Substitutions in a minibinder directed at a DUF3016 domain-containing protein

The target was a DUF3016 domain-containing protein from Pseudoalteromonadaceae.

Target sequence: MKIVKKMALAMVIALPAFAHAGEAKVKWHDFNDYRDVRPGNNSPKGAFHKNVAKSFEKHFNKLAEQLPDGYTFNVEVTELDLAGDVRFGTMNELRIIKPIYFPRIDLNYSITDKDGKVISEAKDVKLKDMGFMDRMKMGRDEAYYYDKRLISDWFEDELLPSLNLGE

Starting minibinder sequence: SMYDGMSRPERLAAKIMEAIDNNNPEDLRRAIEDFKAYFRSHGVEVSLDGIARYLADFAEFDRGEDISPEEVRRILDRLLAQ

All structures and binding effects described here were predicted computationally, and none is an experimental observation.

The binder bearing Y54F was predicted to perform much like the starting design, which served as the initial reference. The substitution removed a hydroxyl from helix 3 while keeping the aromatic ring. Neither sequence could be placed reliably on the target, so the comparison said little about that hydroxyl, and Y54 was retained.

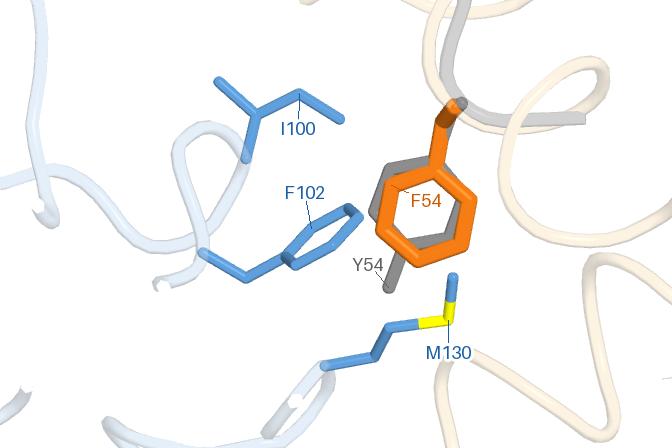
Binder substitution Y54F, with the old side chain in gray, the new one in orange and target residues I100, F102 and M130 in blue. Throughout, dashed lines are the polar contacts of just the one model drawn; a bond that most other predictions lack is treated as absent in the text.

In the F58Y mutant, the modelled interaction with the target was essentially unchanged. Adding a hydroxyl to this helix 3 ring left the binding mode unresolved, and the substitution was not adopted.

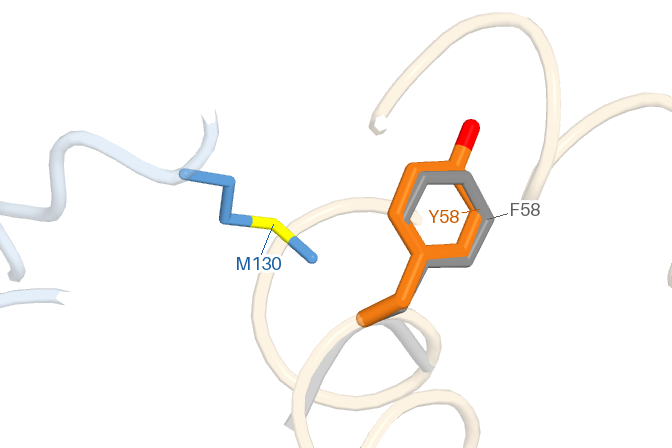
Binder substitution F58Y beside target residue M130.

Versus the reference, P9Q was predicted to bind worse. It replaced a rigid proline in helix 1 with a flexible, polar side chain. No dependable contacts were available to explain the decline, and proline was kept.

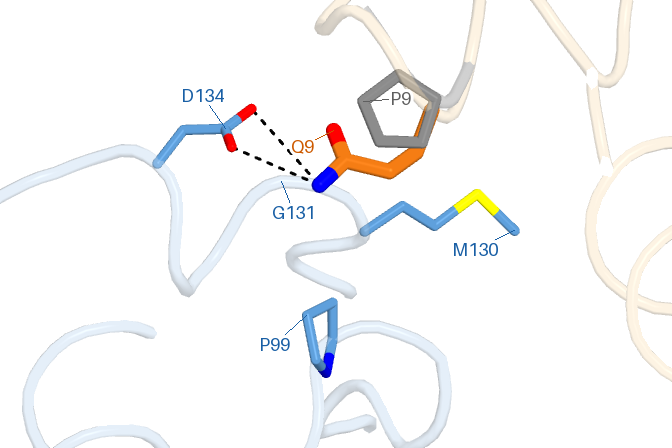
Binder substitution P9Q with target residues P99, M130, G131 and D134.

K36V appeared to leave the computed affinity about where it was. Exchanging a positive charge in helix 2 for a small, branched hydrophobic group did not settle the binder's placement, and the reference stood.

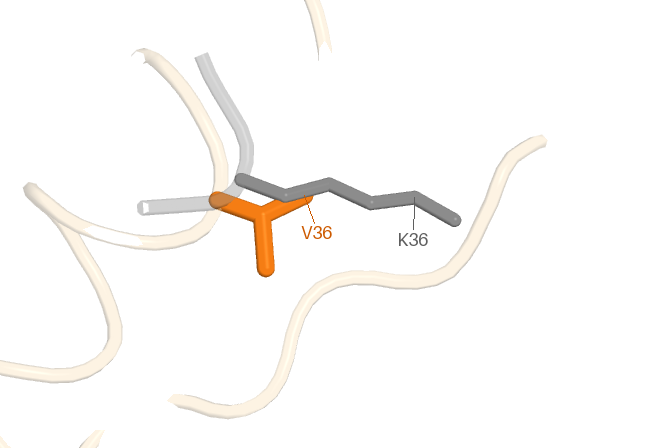
Binder substitution K36V, with no target residue near enough to be drawn.

With H42I engineered into helix 2, the binder was expected to be a looser partner for the target. Its orientation was uncertain with either histidine or the aliphatic isoleucine, leaving the loss without a structural explanation. The mutant was set aside.

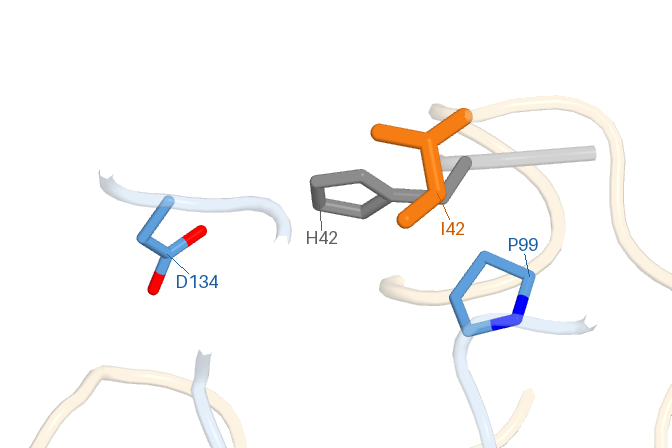
Binder substitution H42I near target residues P99 and D134.

Predicted binding with H42F improved. Whereas the histidine form had lacked a well-defined complex, the mutant adopted one in which F42 rested against target P99 and M133. Proline rings and methionine side chains are both good partners for a phenyl ring. Because isoleucine had fared worse at this position, the benefit probably depended on a flat, nonpolar ring and not on hydrophobicity alone. H42F became the reference.

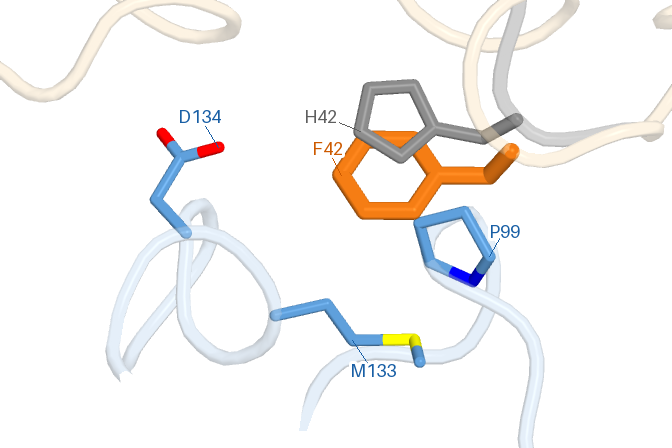
Binder substitution H42F with target residues P99, M133 and D134.

The binder bearing Y54R fell far short of the new reference in predicted binding. Y54 had lain against target I100, F102 and M130 and hydrogen-bonded to the backbone of M130. With arginine, the complex was no longer well defined, suggesting that a flexible, charged chain could not replace a ring on this nonpolar surface. Tyrosine was retained.

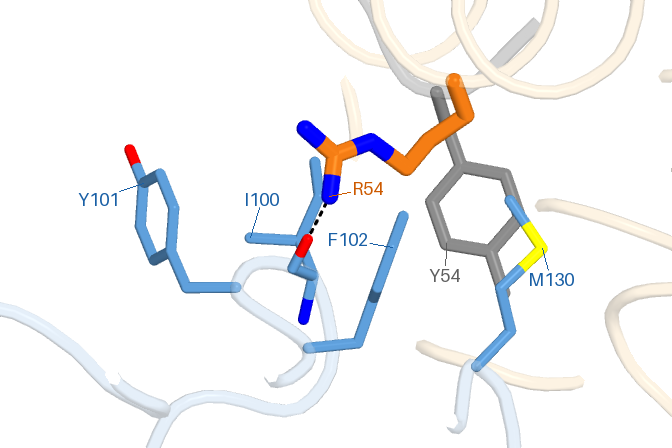
Binder substitution Y54R with target residues I100, Y101, F102 and M130.

In the D57R mutant, the computed interaction was greatly weakened. D57, in helix 3, had formed a salt bridge with target R35 and contacted target F102, whereas the mutant could not be positioned with confidence. Reversing the charge presumably turned attraction to R35 into repulsion, and the substitution was rejected.

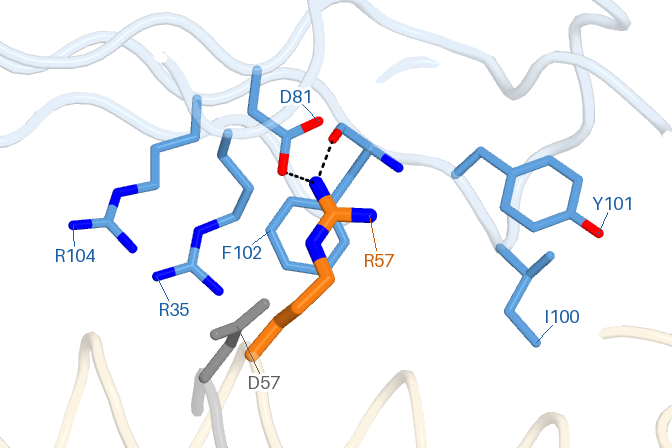
Binder substitution D57R among target residues R35, D81, F102 and R104.

Versus the reference, F39W was predicted to bind far worse. F39, in helix 2, had sat against P99 and I100 of a target loop, and tryptophan left no reliable binding mode. Both side chains are aromatic, so the larger indole may simply have been too bulky for the space. F39 was kept.

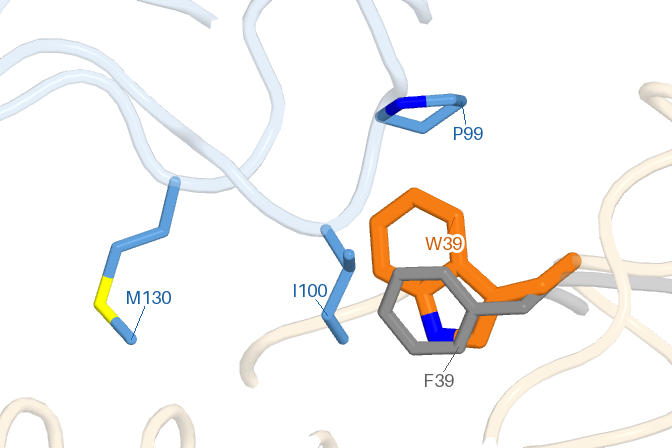
Binder substitution F39W with target residues P99, I100 and M130.

R53F appeared to leave the modelled affinity much lower. R53, in helix 3, had only grazed target Y101, yet phenylalanine made the placement of the whole binder uncertain. So slight a contact did not account for so large a loss. The reference remained H42F.

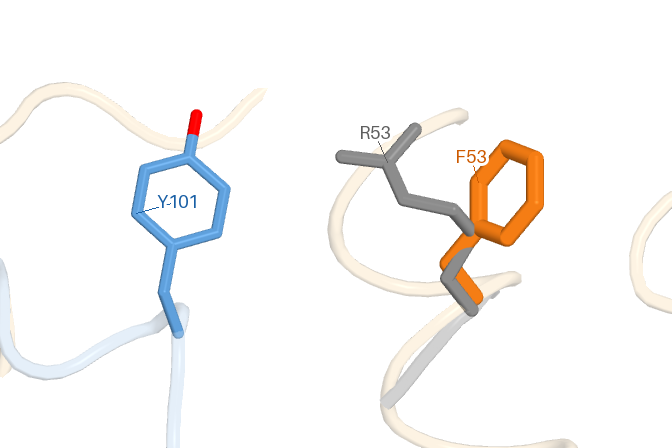
Binder substitution R53F beside target residue Y101.

Introducing G50E into helix 3 made the binder a much tighter predicted partner. Glycine had made only marginal contact with target I100. Glutamate formed a salt bridge with target K98, packed against target I100 and Y101, and hydrogen-bonded to Y101. One helical turn away, binder R53 gained a salt bridge with target D81, although it also came close to the positive charge of target R35. The gain plausibly arose because glutamate was long enough to reach the loop and carried a charge complementary to K98. H42F/G50E became the reference.

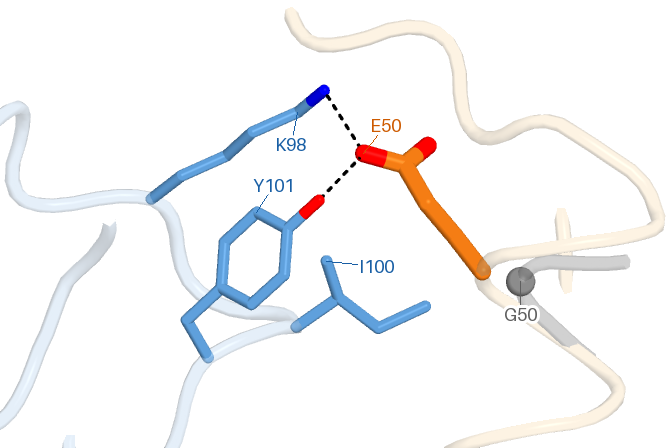
Binder substitution G50E with target residues K98, I100 and Y101.

With D62Y, computed binding improved. D62, in helix 3, had made no persistent contact with the target, whereas tyrosine lay against target K128 and hydrogen-bonded to it. Tyrosine suits lysine because it offers a ring for the aliphatic chain as well as a polar hydroxyl. These contacts apparently outweighed the accompanying loss of packing between binder F58 and target M130. H42F/G50E/D62Y was carried forward as the reference.

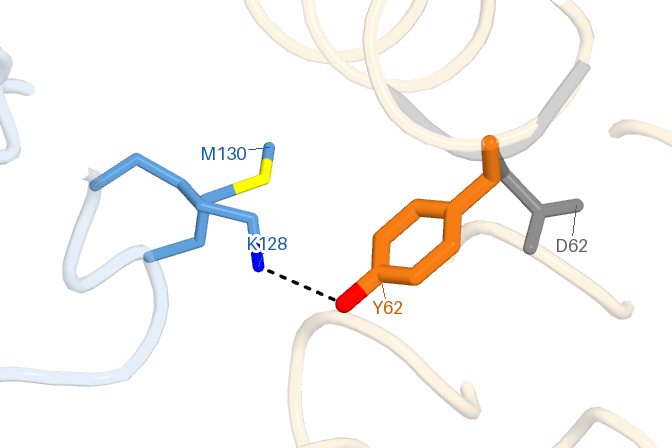
Binder substitution D62Y near target residues K128 and M130.

The binder bearing F61K was predicted to underperform the reference. F61, in helix 3, had nestled among target F102, R104, K126, K128 and M130. Lysine kept only the packing with K128 and M130 and added a hydrogen bond to the K128 backbone. Elsewhere, binder D57 gained a salt bridge with target R104, and hydrogen bonds involving backbone atoms linked binder R8 to target D134 and binder D57 to target K128. However, target K128 lost its salt bridge with binder E10 and its hydrogen bond with binder Y62, while binder E50 stopped packing against target I100. The new polar contacts seemingly did not offset these losses, and a positive charge was probably ill suited to a site lined with basic residues. F61 was retained.

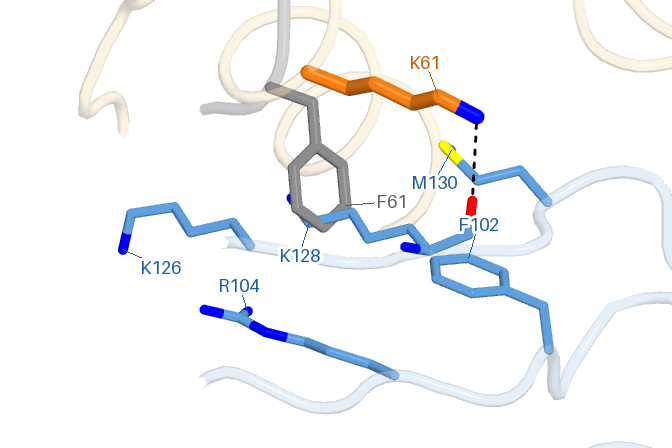
Binder substitution F61K among target residues F102, R104, K126, K128 and M130.

In the Y54A mutant, the predicted interaction was severely weakened. Alanine removed the ring that had covered target I100, F102 and M130, along with the hydrogen bond to the M130 backbone, and the binding mode became indeterminate. Together with Y54R, this suggested that the tyrosine was an anchor that neither a small nor a charged residue could replace. The reference was unchanged.

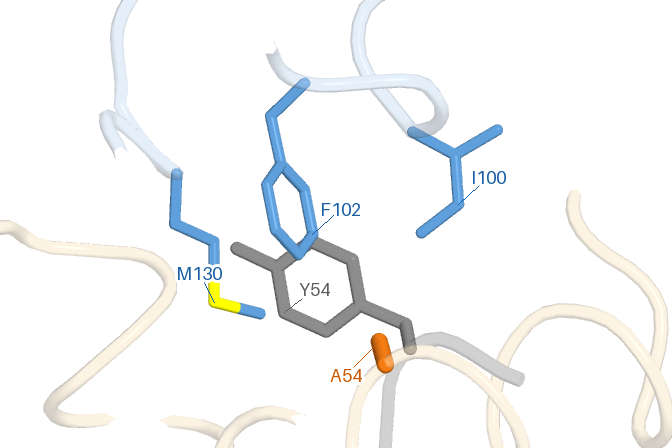
Binder substitution Y54A with target residues I100, F102 and M130.

Versus the reference, E50R was computed to bind worse. Arginine still packed against target Y101 but lacked glutamate's hydrogen bond to that residue, its contact with target I100 and its salt bridge with target K98. The bridge between binder R53 and target D81 also disappeared. Since glutamate had surpassed both glycine and arginine, negative charge probably mattered here in addition to reach, and E50 was kept.

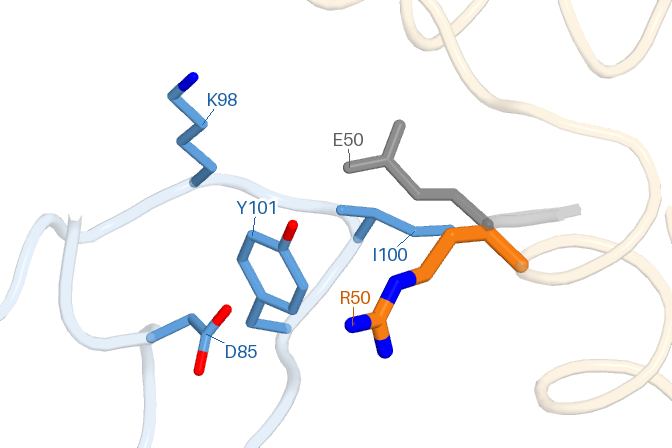
Binder substitution E50R with target residues D85, K98, I100 and Y101.

The best design overall was H42F/G50E/D62Y, which had a confidently modelled interface and was predicted to bind far better than the starting design.

Final minibinder sequence: SMYDGMSRPERLAAKIMEAIDNNNPEDLRRAIEDFKAYFRSFGVEVSLDEIARYLADFAEFYRGEDISPEEVRRILDRLLAQ

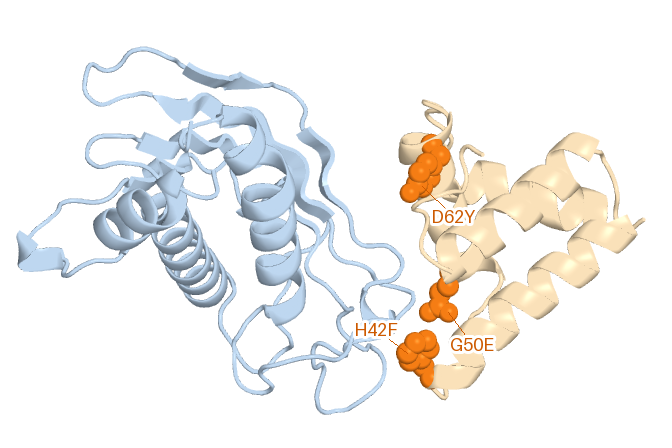
The whole final complex, with the target in pale blue, the binder in pale orange and the side chains that differ from the start as orange spheres.

Taken together, the predictions favored aromatic side chains over the nonpolar surface formed by target P99, I100, F102, M130 and M133. On the binder, this meant phenylalanine at positions 39 and 42 and tyrosine at 54, supported by F35, V44 and V46. The need for the Y54 hydroxyl remained open, because Y54F was examined only before a defined complex emerged. Rings were also preferred beside target K128, with phenylalanine at binder position 61 and tyrosine at 62.

Around this core, the predictions favored acidic residues facing the target's basic ones, notably binder E50 opposite target K98 and binder D57 opposite target R35. Binder E10, paired with target K128, and binder E60, paired with target R104 and K126, followed the same pattern but were not varied. Arginine was preferred at binder position 53, where it ultimately bridged to target D81. The changes to avoid in the binder, according to the predictions, were a positive charge at 50, 54, 57 or 61, truncation of Y54, tryptophan at 39, isoleucine at 42, phenylalanine at 53 and glutamine at 9.